Mutations at the interface of a nanobody with cellular retinoic acid-binding protein 2-like

A histidine on one of the target's helices marks this site, hydrogen-bonded to serine, tyrosine and threonine residues of the starting nanobody. The target is cellular retinoic acid-binding protein 2-like from Enteropneusta. All structures and binding effects described here come from computation rather than measurement.

Target sequence: MKNMTGKWKQCKAENLEVLLKKMGVGKLHREIISKVIPSLEIYQDGDHFIIRTVTKFRDVELNFTVGECFIDTTLSGENRKAVARWEHGGQRLVVTEFDDKDGKQQTQRELASENELLVTLLYRGVTAKRYFTRVKQH

Starting binder sequence: EVQLQASGGGLVQPGGSLRLSCAASGIVSGILFRSWYRQAPGKQREVVATIVVDGTIYYQDSVEGRFTISRDMAKNTVYLQMNSLKPEDTAVYFCNAFLIGDNFRLYWGQGTQVTVSS

Predicted complex (target, then binder):
Amino acid sequence: MKNMTGKWKQCKAENLEVLLKKMGVGKLHREIISKVIPSLEIYQDGDHFIIRTVTKFRDVELNFTVGECFIDTTLSGENRKAVARWEHGGQRLVVTEFDDKDGKQQTQRELASENELLVTLLYRGVTAKRYFTRVKQH
Amino acid sequence: EVQLQASGGGLVQPGGSLRLSCAASGIVSGILFRSWYRQAPGKQREVVATIVVDGTIYYQDSVEGRFTISRDMAKNTVYLQMNSLKPEDTAVYFCNAFLIGDNFRLYWGQGTQVTVSS
Repeated sequence: MKNMTGKWKQCKAENLEVLLKKMGVGKLHREIISKVIPSLEIYQDGDHFIIRTVTKFRDVELNFTVGECFIDTTLSGENRKAVARWEHGGQRLVVTEFDDKDGKQQTQRELASENELLVTLLYRGVTAKRYFTRVKQH
Repeated sequence: EVQLQASGGGLVQPGGSLRLSCAASGIVSGILFRSWYRQAPGKQREVVATIVVDGTIYYQDSVEGRFTISRDMAKNTVYLQMNSLKPEDTAVYFCNAFLIGDNFRLYWGQGTQVTVSS
């Protein structure tokens, strides 16, 4: 298994507009989204992950163990189910979210090198990619 | 998952007013913006108004000056105050929420019918 622990900044993205169009996101909204460039703060201990997506507006945290179904708990008690698994010989972390209305969404994470993280977003046959570089902490 | 509940539609005469409400429940922490859309019979769904988490507001040209989007952050509710209604405003109105987090998510509420006729 590759260790993804670190702080990561996005340096490039591909096909995000096509993905957003497939999701039904209009032109104005795609322009708003394009101005939000996330970074990631990842902590990995074996199969346990804490992934923070950091933006200028807000931070969102995901906390899970590979193989265990996890649930985001809401103020109303509504839940979203997801499960993480390893693929590609333990090189690719795959988080699949289940939504009976819109089909499955999937996020893949893998190290392309020690300092390069590839995040692949999949939705209904469309693939988008976000490229991250490791931020050095001095 | 975010669940959205829209209400406030109805029948009104031209020049009248309606106020739509859309309450969000569920995982609201990742919401980047919330919007009102409408769809008239035989037409494509179109965005009417948008409020971004930082308070920035956008309107479709045909409704600017007549419609006002607002929010109550404590209730996780957005509103659409519709004044000076015209027959061409007749449509099913939908609210949605766009979340940015681990992945992109777009959640839709059920539509509410607005009918403007004399």

Numbering is sequential along each chain and follows no antibody scheme. The site spans the target's helices, which carry that histidine, His29, among hydrophobic residues, and strands bearing Arg58, Glu97 and Arg109. All mutations are in the binder, and each trial is compared with the parent sequence, the best design so far.

Trial 1. Consider G30Y, D102E and L106Q, which together greatly improve predicted binding. In CDR1, binder Tyr30 lies against target Val60, Thr73 and Thr74, where glycine made little contact. In CDR3, the longer Glu102 keeps the salt bridge to target Arg109, gains a backbone hydrogen bond to Arg130 and no longer sits near Glu97, plausibly easing repulsion. Binder Gln106 hydrogen-bonds to the backbone of target Met23. All three mutations are carried forward.

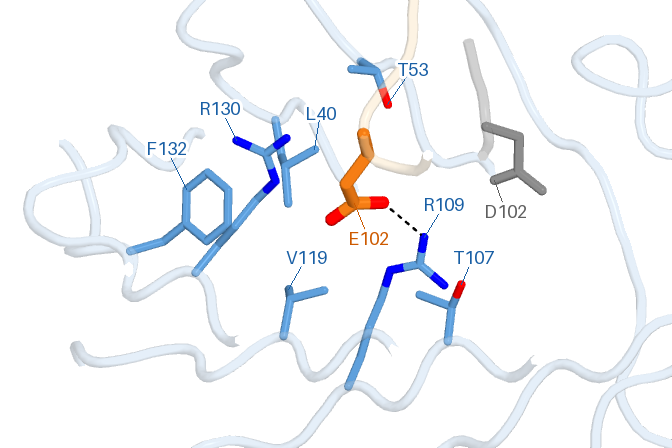
D102E, with the old binder laid onto the new pose, the old side chain gray, the new one orange and target residues including Leu40, Arg109 and Arg130 blue. Throughout, dashed lines are the polar contacts of just the one model drawn; a bond that most other predictions lack is treated as absent in the text.

Trial 2. The predicted effect of G101A, E102I and N103G on binding is neutral. Binder Ile102 gives up the salt bridge to target Arg109 but packs against Leu40, Arg130 and Phe132, while binder Ala101 meets target Val60. Position 103 remains marginal. New nonpolar contact may offset the lost charge pair, and the parent sequence is retained.

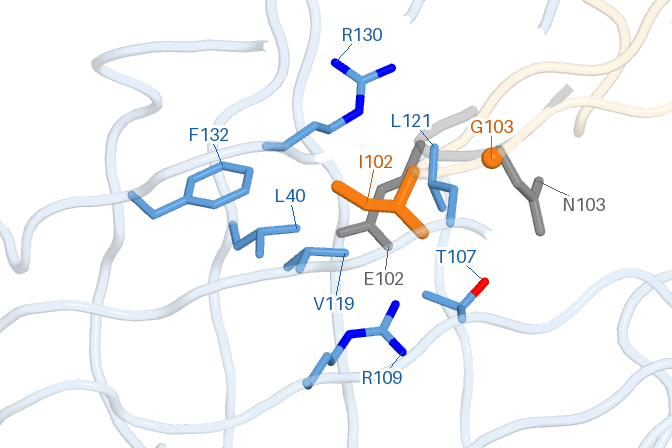
E102I and N103G with target Leu40, Arg109, Leu121 and Phe132.

Trial 3. With S29R, F98L and Y107N, predicted binding suffers greatly. Binder Arg29 keeps the backbone hydrogen bond to target Arg58, and binder Leu98 contacts target Val25 instead of Ile33. The shorter binder Asn107 still hydrogen-bonds to target Ser76 but loses the bond to its backbone. Removing aromatic bulk may loosen CDR3, although these modest changes do not fully explain the loss.

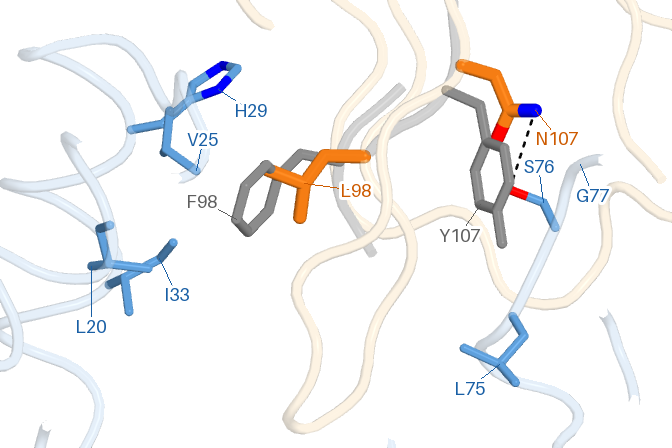
Y107N and F98L with target Val25, Ile33 and Ser76.

Trial 4. Consider S29E, T56R and N103F, which are predicted to improve binding. Binder Phe103 replaces a scarcely engaged asparagine and spreads across target Asp72, Val95, Glu97, Gln105 and Gln106. Binder Glu29 preserves the backbone bond to target Arg58, and binder Arg56 only grazes target Ile32. The broad ring may contribute, but its effect is not isolated. This design becomes the parent sequence.

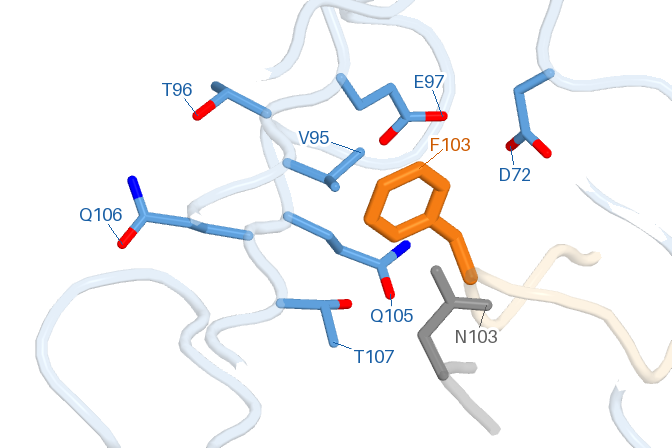
N103F with target Asp72, Val95, Glu97 and Gln105.

Trial 5. The computed effect of V28I, F33Y and F103N on binding is neutral. Binder Asn103 exchanges the ring's contacts for hydrogen bonds to target Gln105 and Thr107, suggesting that this partly polar surface accepts either chemistry. Binder Tyr33 adds a hydrogen bond to target His29 but leaves Ile32, and binder Ile28 makes no lasting contact. The parent sequence stands.

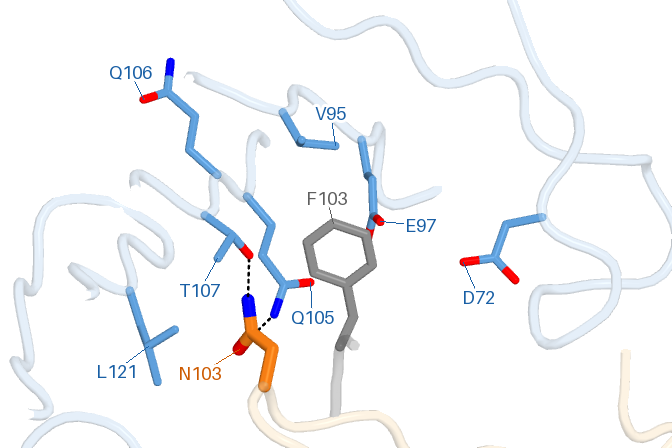
F103N with target Gln105, Thr107 and Leu121.

Trial 6. With E29S, Y30S and E102D, modelled binding suffers. Binder Ser29 and Asp102 retain their predecessors' contacts, including the salt bridge from position 102 to target Arg109. Binder Ser30 only brushes target Val60 and Thr74, which the tyrosine covered along with Arg58. Loss of that ring is the likeliest cause.

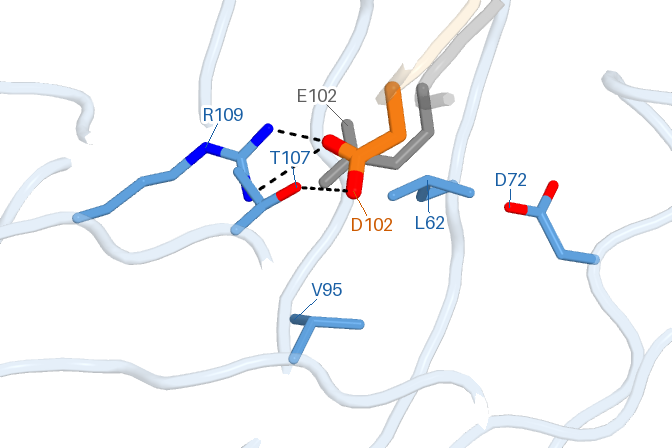
E102D with target Leu62, Thr107 and Arg109.

Trial 7. Consider I27T, V52T and V53A, which are predicted to worsen binding sharply. Binder Thr27 and Ala53 largely withdraw from target Ser76 and Phe57, respectively, and binder Thr52 shifts from target Ile32 to Phe57. Binder Leu32 also loses target Ile32, Ile33 and Val36. Smaller or more polar side chains appear to support this hydrophobic patch poorly.

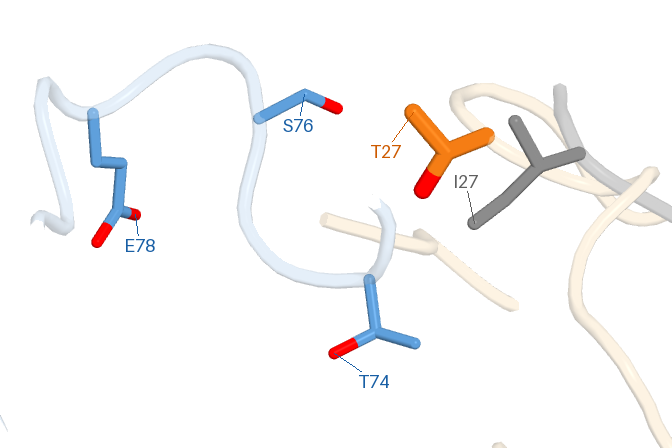
I27T with target Thr74, Ser76 and Glu78.

Trial 8. The predicted effect of Y30I, F103L and R105H on binding is detrimental. Binder His105 hydrogen-bonds to target Glu97 and Gln105 but, being mostly uncharged, lacks arginine's salt bridges to Asp72 and Glu97. Binder Ile30 hardly reaches target Val60, and binder Leu103 rests only on target Thr107. Both lost charge pairing and reduced packing may contribute.

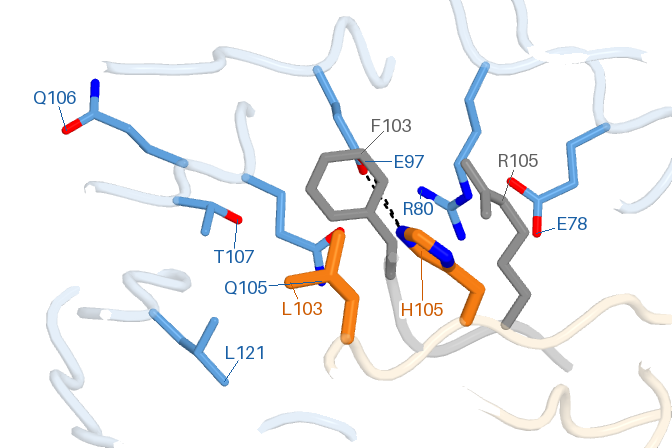
R105H and F103L with target Arg80, Glu97, Gln105 and Thr107.

Trial 9. With V52P, F103L and F104I, computed binding suffers severely. In the parent sequence, binder Phe104 occupies a hydrophobic pocket formed by target Leu16, Leu19, Leu20, Met23, Ile33 and Leu121, whereas isoleucine reaches only Met23. Binder Leu103 covers less of the strands, and binder Pro52 scarcely meets target Ile32. An underfilled pocket probably compounds these other losses.

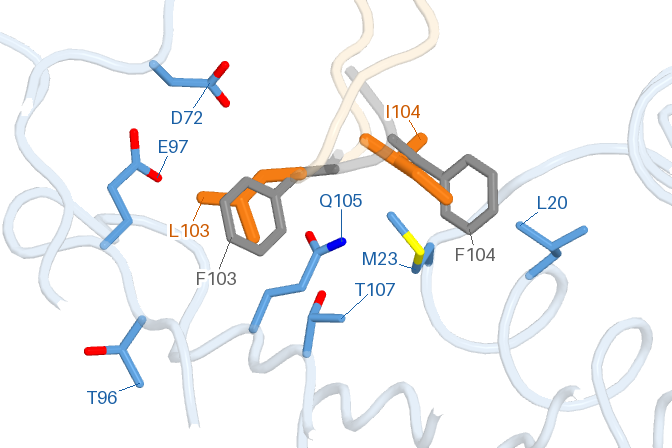
F104I and F103L with target Leu20, Met23, Glu97 and Gln105.

Trial 10. Consider F33P, D54E and Y107R, which greatly worsen predicted binding. Binder Pro33 loses the ring's packing against target His29, Ile32 and Ile33, binder Glu54 only skims target Phe57, and the nanobody shifts on the target. Binder Arg107 forms salt bridges to target Glu78 and Asp102, where the tyrosine of this parent sequence has no stable contact, but these apparently cannot compensate.

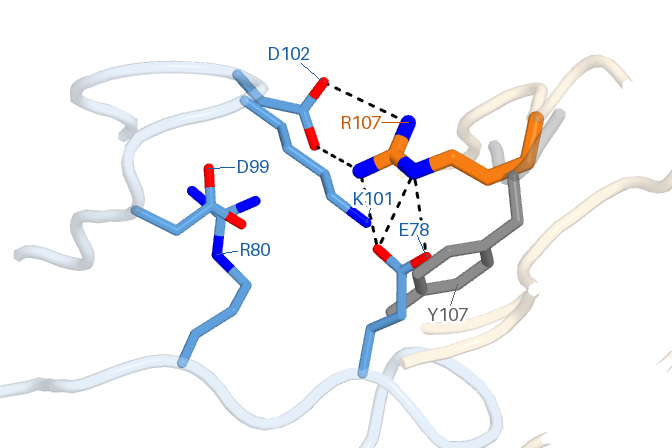
Y107R with target Glu78, Lys101 and Asp102.

Trial 11. The modelled effect of F33L, V52T and F104Y on binding is detrimental. Binder Tyr104 stays in the pocket but loses target Leu19, Ile33 and Leu121, perhaps because its hydroxyl suits the nonpolar lining poorly. Binder Leu33 retains only target His29, and binder Thr52 again moves from target Ile32 to Phe57.

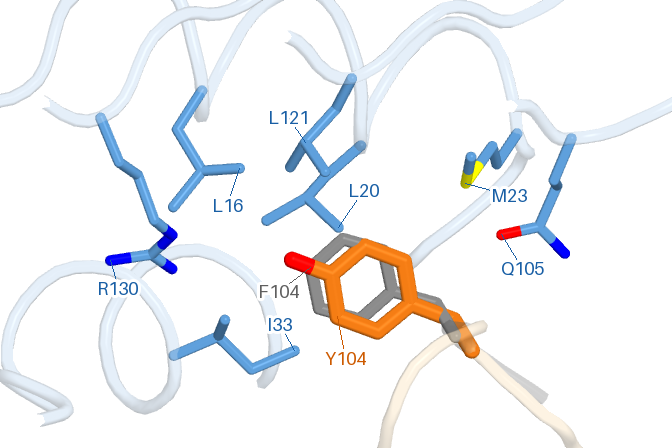
F104Y with target Leu16, Leu20, Met23 and Leu121.

Trial 12. With L32F, F98M and G101E, predicted binding suffers. The bulkier binder Phe32 keeps target Val36 and Phe57 but loses Ile32 and Ile33. Binder Met98 moves from target Ile33 to Val25 and His29, and binder Glu101 reaches target Leu75. Meanwhile, binder Tyr37 loses its hold on target His29, suggesting a disturbed fit along the helix.

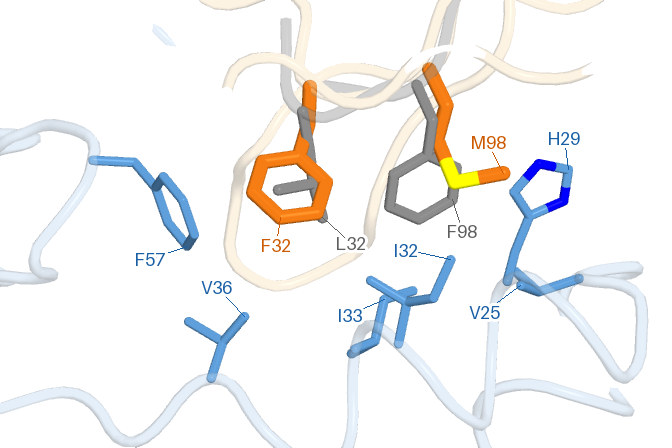
L32F and F98M with target Val25, His29, Ile33 and Phe57.

Trial 13. Consider G101T, F103M and Y107H, which are expected to worsen binding. Binder Met103 contacts target Gln105 and Leu121, a narrower footprint than phenylalanine's. Binder Thr101 gains contact with target Thr74, and binder His107 hydrogen-bonds to target Ser76 and the Thr74 backbone. These gains may be outweighed by lost packing, including that of binder Ile27 against target Ser76.

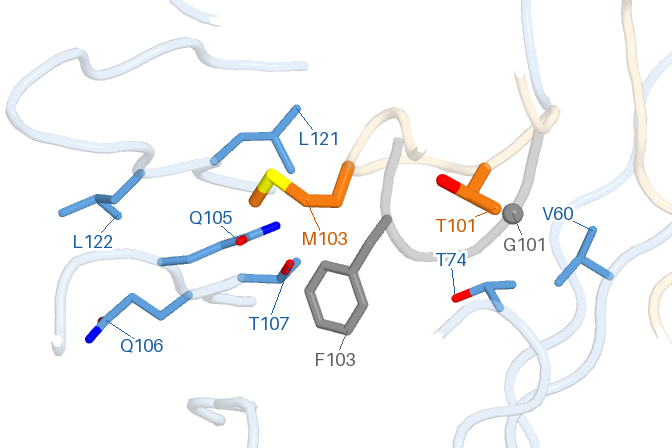
F103M and G101T with target Thr74, Gln105 and Leu121.

Trial 14. The predicted effect of I27V, V53I and F104I on binding is detrimental. Binder Ile104 keeps the backbone hydrogen bond to target Gln105 but again packs only against Met23, supporting the inference that the pocket prefers a phenyl ring. Binder Val27 nearly loses target Ser76, whereas binder Ile53 maintains contact with target Phe57.

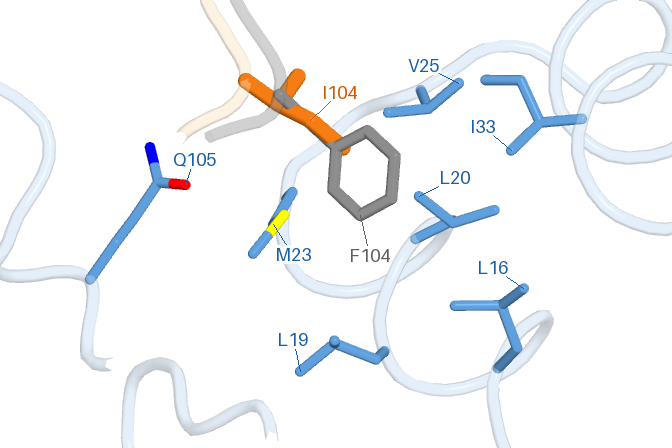
F104I with target Leu16, Leu19, Leu20 and Met23.

Trial 15. With Y30Q, F33H and F103L, modelled binding suffers greatly. Binder Gln30 retains only target Val60, binder His33 retains only target His29, and binder Leu103 trades its predecessor's contacts for target Thr107. Each substitution replaces a large aromatic side chain with a smaller one, and the packing losses probably accumulate.

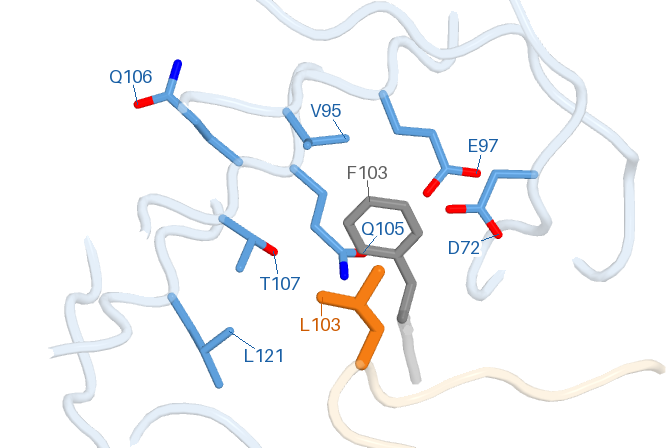
F103L with target Val95, Glu97, Gln105 and Thr107.

Trial 16. Consider E29Q, Y30I and T50F, which worsen computed binding. Binder Phe50 lies against target Leu28, His29 and Ile32 but cannot supply threonine's hydrogen bond to His29. It may also crowd binder Leu32, which loses target Ile32 and Ile33. Binder Ile30 no longer reaches target Arg58, although binder Gln29 preserves the backbone bond to it.

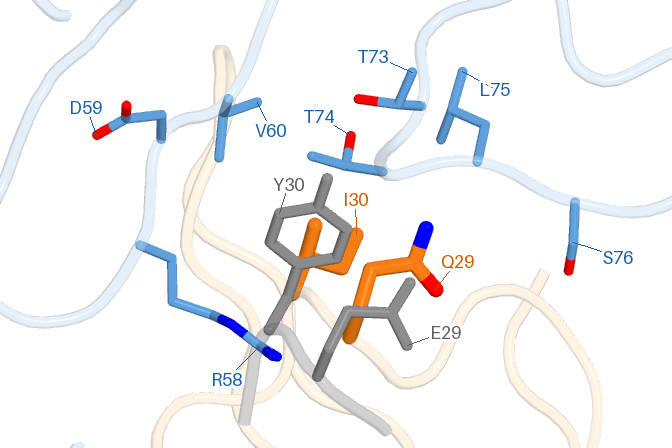
Y30I and E29Q with target Arg58, Val60 and Thr74.

Trial 17. The predicted effect of I27M, Y58F and R105W on binding is strongly detrimental. Binder Trp105 packs widely, including against target Thr74, Leu75 and Ser76, but forfeits the salt bridges to Asp72 and Glu97. Binder Met27 moves from target Ser76 to Thr73, while binder Phe58 keeps tyrosine's contacts. Added bulk seems a poor substitute for positive charge at position 105.

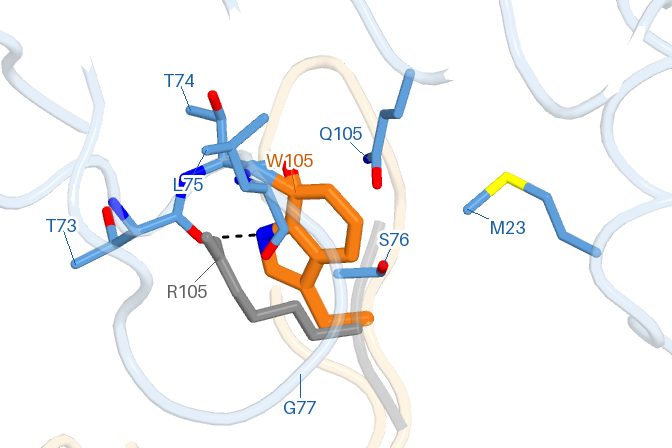
R105W with target Met23, Thr74, Leu75 and Ser76.

The best design is that of trial 4, which is predicted to bind far better than the starting nanobody. It carries S29E, G30Y, T56R, D102E, N103F and L106Q.

Final binder sequence: EVQLQASGGGLVQPGGSLRLSCAASGIVEYILFRSWYRQAPGKQREVVATIVVDGRIYYQDSVEGRFTISRDMAKNTVYLQMNSLKPEDTAVYFCNAFLIGEFFRQYWGQGTQVTVSS

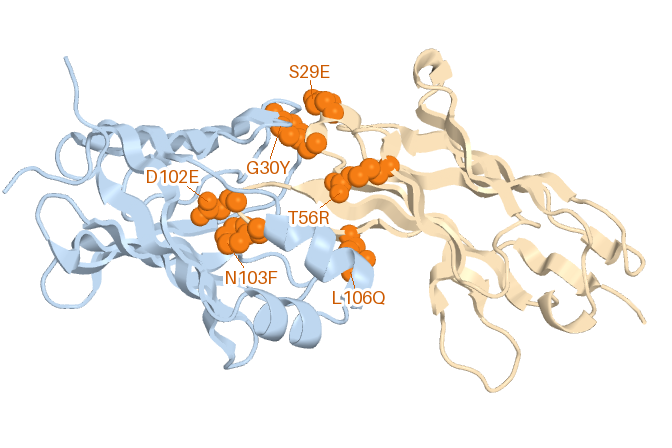
The whole final complex, with the target pale blue, the binder pale orange and the side chains that differ from the start as orange spheres.

The predictions favor a binder that combines close hydrophobic packing with matched charges, although preferences at single positions are inferred from grouped mutations. In CDR3, they favor Phe104 in the target's leucine-rich pocket and Arg105 opposite target Asp72 and Glu97. An acidic residue at binder position 102 pairs with target Arg109, and Phe103 covers the strands, though isoleucine at 102 and asparagine at 103 each appear in a neutral trial. In CDR1, they favor Tyr30 against target Val60 and Thr74, with binder Leu32 and Phe33 against target Ile32 and Ile33. Binder Val52 and Val53 extend that hydrophobic patch, while the hydroxyl-bearing Ser35, Tyr37 and Thr50 hold target His29.

The predictions disfavor designs that shrink binder residues 27, 30, 33 or 104, place leucine or methionine at 103, add polarity at 52 or 104, or remove the charge at 105. They also argue against changes that draw binder Leu32 away from the target's helix, a recurring feature of the poorer designs.